# Changing a nanobody against a TXK-like kinase

The target, from a TXK-like tyrosine-protein kinase of Euteleostomi: MTRYVLDNQYTSSMGSRFPVKWSPPEVLHFNKFSNKSDVWSFGMLMWEVFSEGKTPFENRSNLEVVEEVTQGGRLYRPHRASAHIYNIMYRCWHERPHGRPSFSELLQIIRLITEEETDT

The starting nanobody: QVQLVESGGGLVQAGGSLRLSCAASGFTFSNRIIYWYRQAPGKEREWVAAINGSKGLSRYADSVKGRFTISRDNAKNTVYLQMNSLKPEDTAVYYCNVFRSTEQPPGGPYWGQGTQVTVSA

A model of the two together, with the target as the first chain:
């Protein structure tokens, strides 16, 4: 009961068009934006690209997404993503901001994966 | 099962060198990207270096560029991390890892015990 009340208050304070499905827990619950919250949203973008444009959490309401993400739920690997690609997007979704890769790290690892997985 | 075993850690003075080894079994080594991570007390695990399988290309975290070198020996299923010009801030447990496509619910890494590196002033 109290958890739902807190989540409703937090969600309603963020407005009706807020991109809940692309937002990390610290943004959803505390409105704490940072480079690391941007990294989370980048991981969601990667998921969309490798899902060929599908909407994240398509069959979930915003409240259901907040609950699922808060409990540690994450998107499954898209069909087009290799294990290496899925791992790096998954690391973007670390619960704690400082556990997420930097953009510099993302660039370097993605380039290395691309070099491995691209036809010559 | 996939196994990655780290070794070669120890106590060394600042400015010194160590060479870590990561022995792999249970998977096709030659076409896999192998990663080194480290975790200092009270900190999150952080990426250090990675090397790809087909071309031996490598990438490094900014904090270790020019000091650390990753290499692989596919005949021995082993990856090495040569650590030179070590600093006290390099003190951590070092882990190697590989990611597999069959793992669920994330295709997440398997983490072993790691190898301790301690750099004294």
């Amino acid at each position: 009961m109290t958890r739902y009340v807190l989540d409703n208050q937090y969600t309603s304070s963020m407005g009706s068009r807020f991109p809940v499905k692309w937002s990390p827990p610290e943004v959803l619950h505390f409105n704490k934006f940072s480079n690391k919250s941007d990294v989370w949203s980048f991981g969601m973008l990667m998921w969309e690209v490798f899902s060929e444009g599908k909407t994240p959490f398509e069959n979930r309401s915003n409240l259901e997404v907040v609950e699922e993400v808060t409990q540690g739920g994450r998107l499954y690997r898209p069909h087009r993503a290799s294990a290496h690609i899925y791992n790096i997007m998954y690391r973007c979704w670390h619960e704690r901001p400082h556990g997420r890769p930097s953009f510099s790290e993302l660039l370097q690892i993605i380039r290395l994966i691309t070099e491995e997985e691209t036809d010559t | 099962q996939v196994q990655l075993v780290e070794s070669g850690g120890g106590l060394v003075q600042a400015g010194g060198s160590l060479r870590l080894s990561c022995a792999a079994s249970g998977f096709t080594f030659s076409n896999r990207i192998i990663y080194w991570y480290r975790q200092a007390p009270g900190k999150e695990r952080e990426w250090v270096a990675a090397i790809n399988g087909s071309k031996g290309l490598s990438r490094y975290a900014d904090s270790v560029k020019g000091r650390f070198t990753i290499s692989r020996d596919n005949a021995k299923n082993t990856v090495y991390l040569q650590m030179n010009s070590l600093k006290p801030e390099d003190t951590a447990v070092y882990y190697c890892n590989v990611f597999r496509s069959t793992e669920q619910p994330p295709g997440g890494p398997y983490w072993g015990q790691g190898t301790q590196v301690t750099v004294s002033a």

The site is mostly helical. The target's hydrophobic Ile109, Leu112 and Ile113 meet the binder's Ile33, Tyr35 and Trp47, while its acidic Glu115 and Glu116 face the CDR2 loop. CDR3 lies against the target's Tyr86, Asn87 and Tyr90. Numbering is sequential along each chain, without an antibody scheme.

All structures and binding effects here come from calculation, not experiment.

## 1. P105N

Q: What does P105N do in CDR3?

A: It is predicted to impair binding. Neither side chain touches the target steadily, but binder Ser54 loses its backbone hydrogen bond to target Glu116. The contacts do not explain this distant effect.

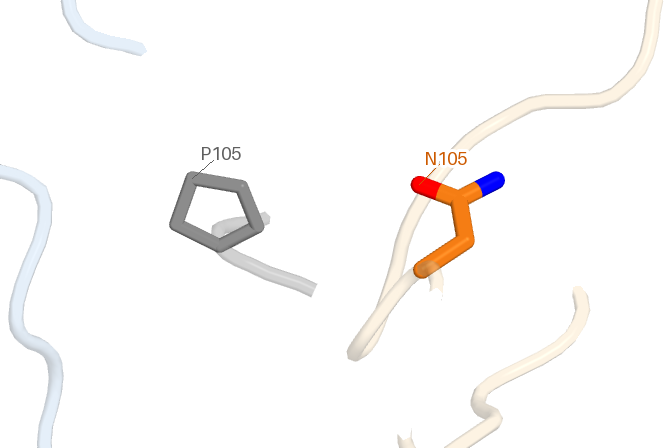
P105N, with no target residue close enough to draw; close-ups show old side chains gray, new ones orange and target residues blue. Dashes in these pictures mark polar contacts in a single prediction; the text follows the consensus of the predictions, so the two can differ.

## 2. F99L

Q: How does F99L, also in CDR3, fare?

A: It comes out behind in the prediction. Leucine keeps phenylalanine's contact with target Asn87 and adds Arg91, so touching more residues is not enough.

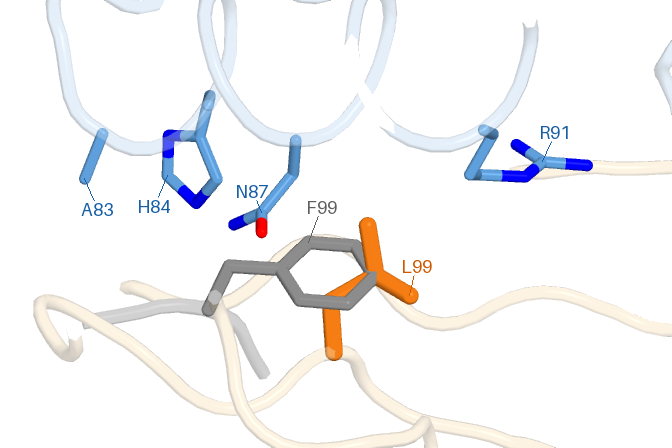
F99L with target Ala83, His84, Asn87 and Arg91.

## 3. Y35F, G53N, S54F

Q: What follows from Y35F in CDR1 with G53N and S54F in CDR2?

A: The mutant is a far poorer predicted binder, with no reliable placement on the target. Binder Tyr35, which rested on target Ile109, loses its hydroxyl, and two residues that hydrogen-bonded to target Glu116 become bulkier. Any of these could be responsible.

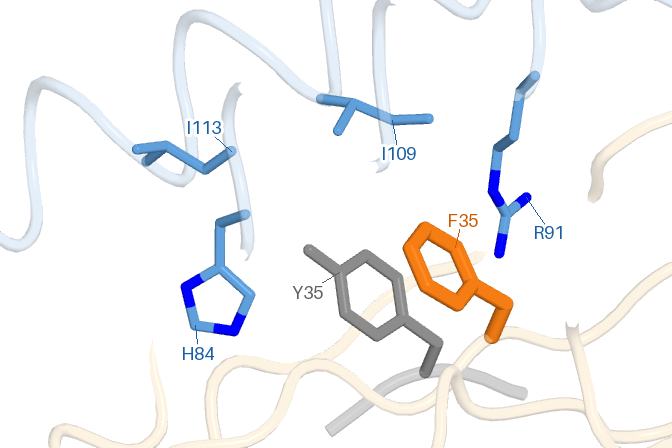
Y35F with target His84, Arg91, Ile109 and Ile113.

## 4. P105Y

Q: What about an aromatic ring, with P105Y?

A: The modelled interaction gets weaker. Tyrosine only grazes target Tyr86 and Tyr90, where proline had no steady contact. Since asparagine also falls behind here, proline's rigidity may help shape the loop.

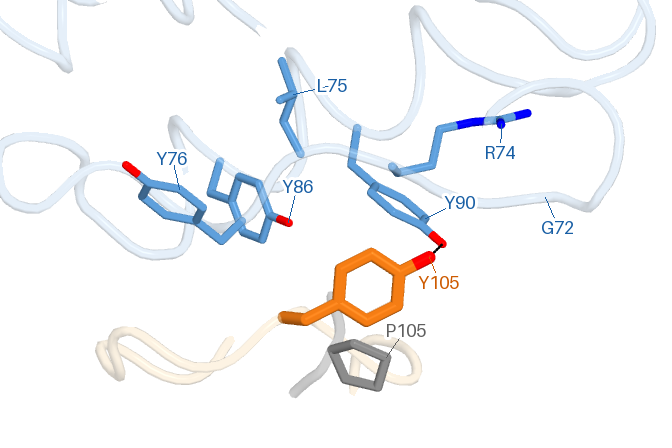
P105Y with target Tyr76, Tyr86 and Tyr90 among its neighbours.

## 5. P106W

Q: And P106W, one step along CDR3?

A: It is predicted to be deleterious. Proline sits against both Tyr86 and Tyr90 of the target, whereas tryptophan keeps only Tyr90. The compact ring probably fits this aromatic pair better.

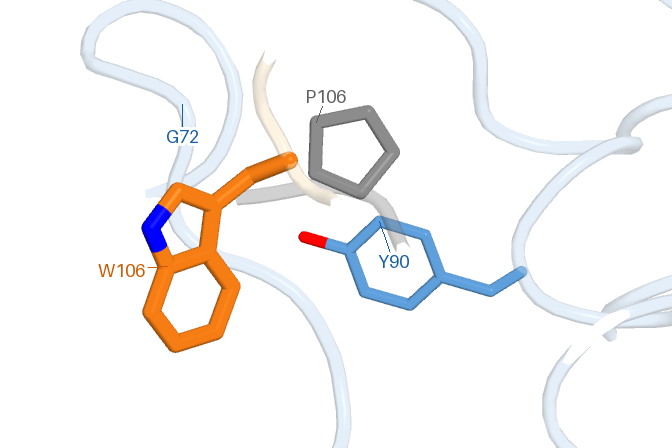
P106W with target Gly72 and Tyr90.

## 6. I33N, G53R, L57Q

Q: How do I33N in CDR1 and G53R and L57Q in CDR2 work together?

A: They come out far behind in the prediction, leaving the binding position uncertain. Binder Ile33 covered target His84, Leu112 and Ile113, a patch that polar asparagine may suit poorly. But Gly53 and Leu57, previously against target Glu116 and Glu115, change too, so the cause is unresolved.

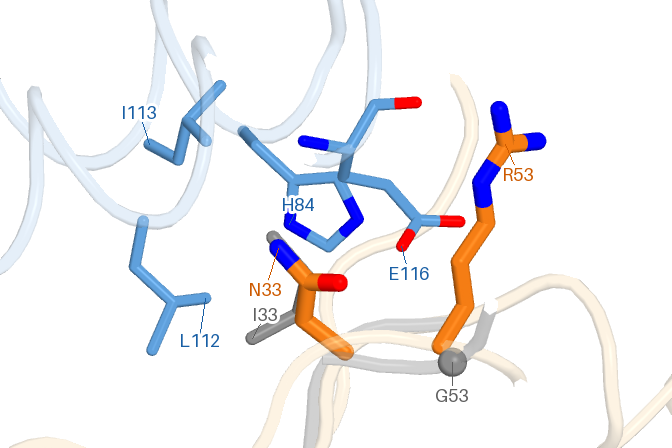
I33N and G53R, overlaid on the earlier pose, with target His84, Leu112, Ile113 and Glu116.

## 7. G53V

Q: What is the effect of G53V?

A: It is predicted to be roughly neutral, and the current lead stays. Binder positions 53 and 54 both lose backbone hydrogen bonds to target Glu116, and valine makes no steady contact. Those bonds appear dispensable.

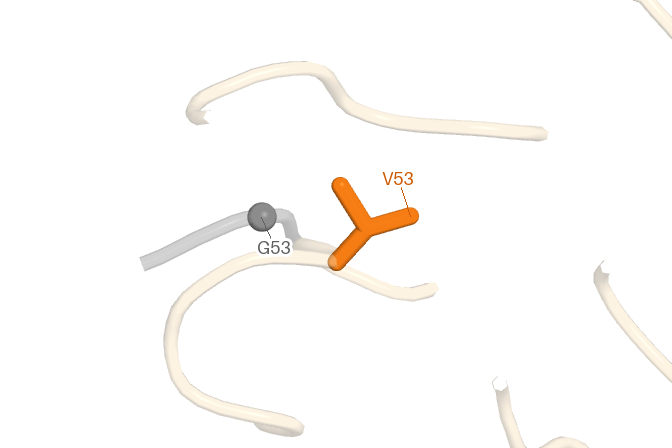
G53V, with no target residue close enough to draw.

## 8. Y35H

Q: What happens with Y35H alone?

A: Predicted binding becomes far weaker, and no dependable complex emerges. Histidine is smaller and more polar than tyrosine, and may be unable to replace its packing against target Ile109.

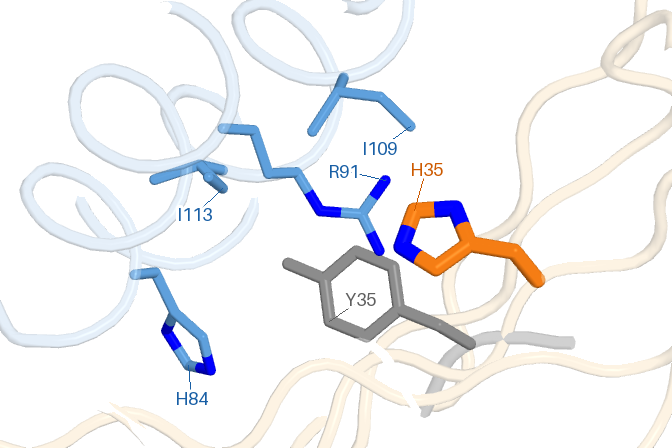
Y35H with target His84, Arg91, Ile109 and Ile113.

## 9. Y35H, L57F, F99L

Q: What if Y35H is joined by L57F and F99L?

A: This too is a far poorer predicted binder, without a trustworthy pose. The original residues touched target Ile109, Glu115 and Asn87, respectively. Y35H alone does similar damage, so little can be learned about L57F.

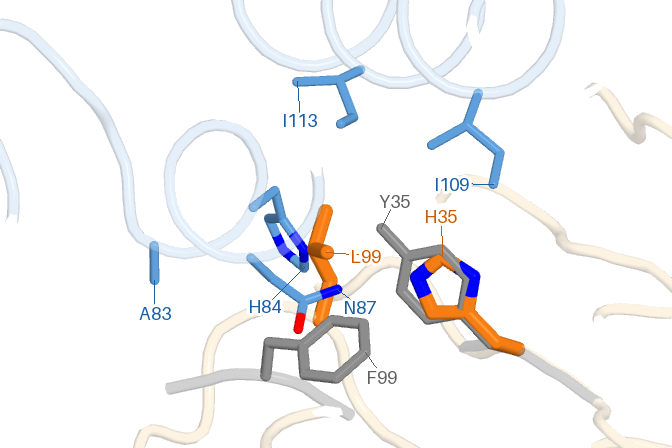
F99L and Y35H, overlaid on the earlier pose, with target His84, Asn87, Ile109 and Ile113.

## 10. F99M

Q: How does methionine do, in F99M?

A: It is predicted to improve binding, and the mutant becomes the current lead. Methionine keeps target Asn87 and adds Tyr90 and Arg91. That arginine also gains packing from binder Tyr35 and a hydrogen bond from binder Asn97. A flexible, unbranched chain may settle here more easily than phenylalanine or leucine.

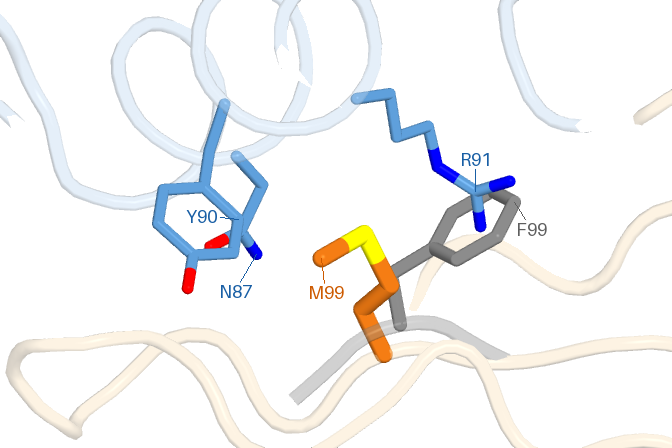
F99M with target Asn87, Tyr90 and Arg91.

## 11. L57R, P106R, G107V

Q: With Met99 in place, what do L57R, P106R and G107V do?

A: The modelled interaction gets much weaker. The binder shifts, and its Arg57 only brushes target Leu112 and Glu115, where leucine lay against Glu115 and Glu116. Binder position 106 loses target Tyr86, Asn87 and Tyr90, while 107 still makes no steady contact. New contacts, including a salt bridge from binder Glu44 to target Arg96, evidently do not compensate.

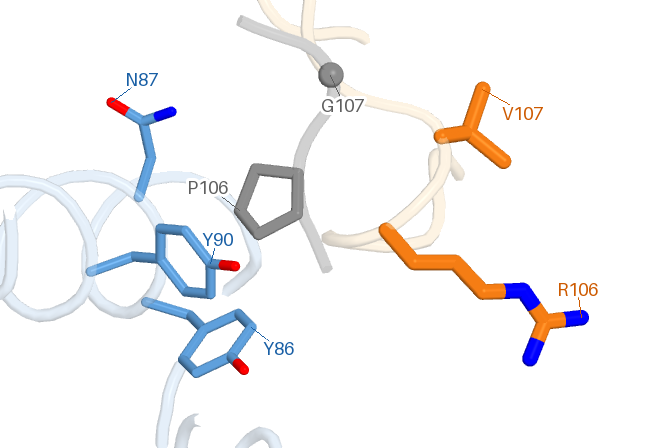
P106R and G107V with target Tyr86, Asn87 and Tyr90.

## 12. L57R

Q: What does L57R do by itself?

A: It is predicted to impair binding. Arginine keeps target Glu115 and forms a salt bridge with Asp119, but neither it nor binder Lys55 now packs against Glu116. Binder Asn31 also loses its backbone hydrogen bond to target His84. These losses may outweigh the new charge pair.

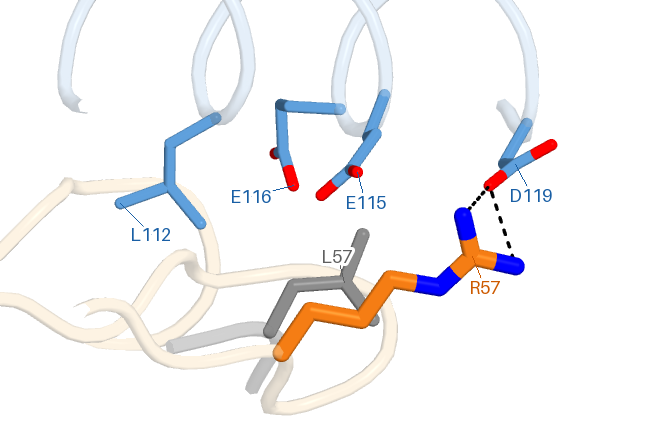
L57R with target Leu112, Glu115, Glu116 and Asp119.

## 13. R100I, S101F, P105S

Q: How does CDR3 respond to R100I, S101F and P105S?

A: The mutant falls far behind in the prediction and cannot be placed reliably. In the current lead, binder Ser101 touches target Ala83, binder Pro105 touches target Tyr90, and binder Arg100 has no steady partner. Added bulk or a looser loop could be the cause, but the changes cannot be separated.

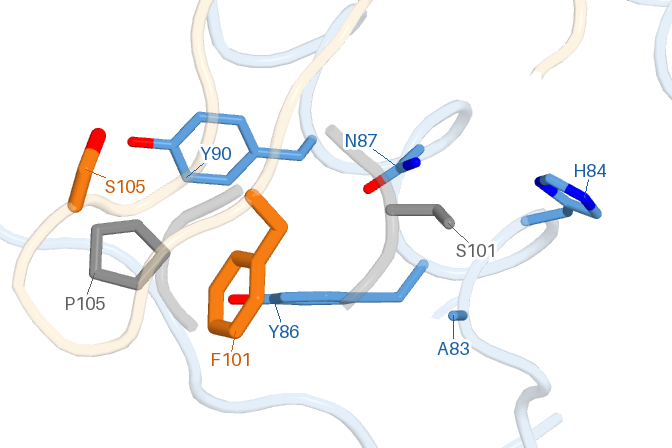
S101F and P105S, overlaid on the earlier pose, with target Ala83, His84 and Tyr90 among their neighbours.

## 14. Y35D, S54R, K55H

Q: What comes of Y35D, S54R and K55H?

A: Together they are predicted to be strongly deleterious, with no convincing pose. Binder Tyr35 lay against target Arg91 and Ile109, while Ser54 and Lys55 hydrogen-bonded to target Glu116. A charge beside Ile109 is plausibly costly, though the CDR2 changes may contribute.

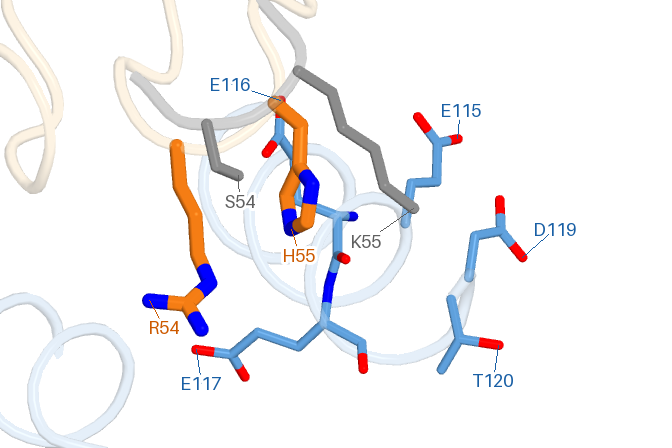
K55H and S54R, overlaid on the earlier pose, with target Glu115, Glu116 and Asp119.

## 15. N52L

Q: What does N52L do in CDR2?

A: The mutant is a better predicted binder and becomes the current lead, keeping Met99. Leucine retains asparagine's contacts with target Leu112 and Glu116 and adds His84 and Ile113. A nonpolar side chain probably covers this largely hydrophobic patch better, although binder Lys55 loses contact with target Asp119.

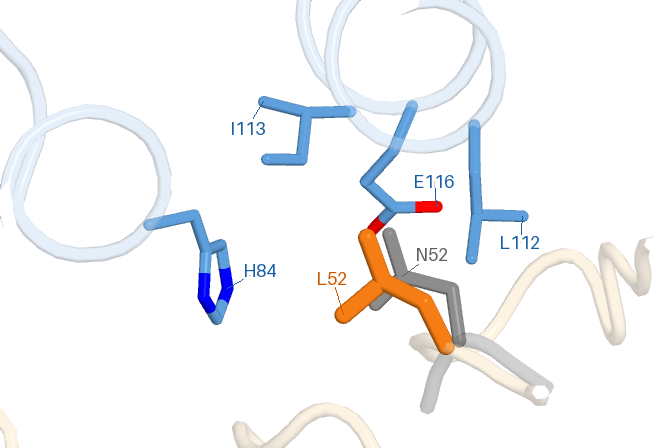
N52L with target His84, Leu112, Ile113 and Glu116.

## 16. R32H, L57R, M99N

Q: With Leu52 in place, how do R32H, L57R and M99N fare?

A: They come out ahead in the prediction and are all kept. Binder Arg57 forms salt bridges with target Glu116 and Asp119 and packs against Leu112 and Glu115, where leucine touched only the two glutamates. Binder Asn99 keeps target Asn87 and exchanges methionine's packing on Arg91 for a hydrogen bond. In CDR1, His32 only skims target His84, as arginine did. No single change can take the credit, and L57R's earlier setback suggests that its value depends on the surrounding residues.

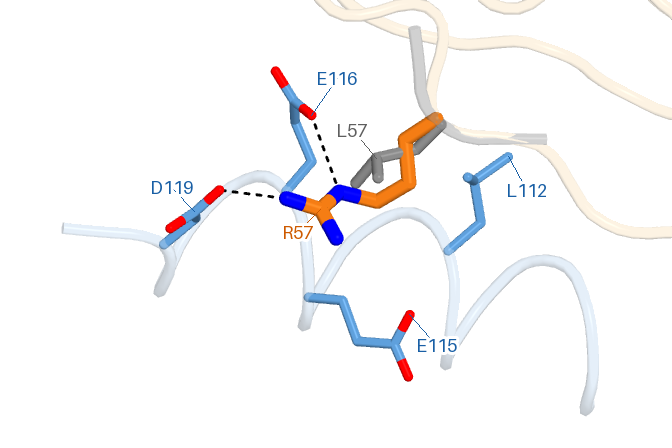
L57R with target Leu112, Glu115, Glu116 and Asp119.

## What this target wants

The best design overall carries R32H, N52L, L57R and F99N. It is a far better predicted binder than the start, with a confidently modelled interface.

Its sequence: QVQLVESGGGLVQAGGSLRLSCAASGFTFSNHIIYWYRQAPGKEREWVAAILGSKGRSRYADSVKGRFTISRDNAKNTVYLQMNSLKPEDTAVYYCNVNRSTEQPPGGPYWGQGTQVTVSA

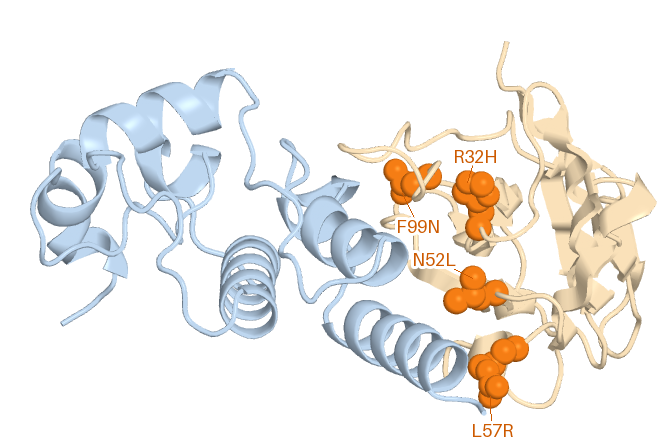
The final complex, target pale blue and binder pale orange, with side chains that differ from the start as orange spheres.

The predictions favor hydrophobic cover for the target's Ile109, Leu112 and Ile113, supplied by binder Ile33, Tyr35, Trp47 and Leu52. Leucine at 52 helps as a single change, while every mutant lacking Tyr35 falls far behind.

Around this core, the best model pairs target Glu115, Glu116 and Asp119 with binder Arg59, Arg57 and Lys55. Target Arg91 hydrogen-bonds to binder Tyr37, Asn97 and Asn99. At 99, methionine is favored over phenylalanine or leucine, while asparagine is supported only in combination. Binder prolines 105 and 106 suit the surface around target Tyr86 and Tyr90.

The predictions argue against replacing those prolines or Tyr35, and against assuming that an extra salt bridge will help when it comes with lost contacts nearby.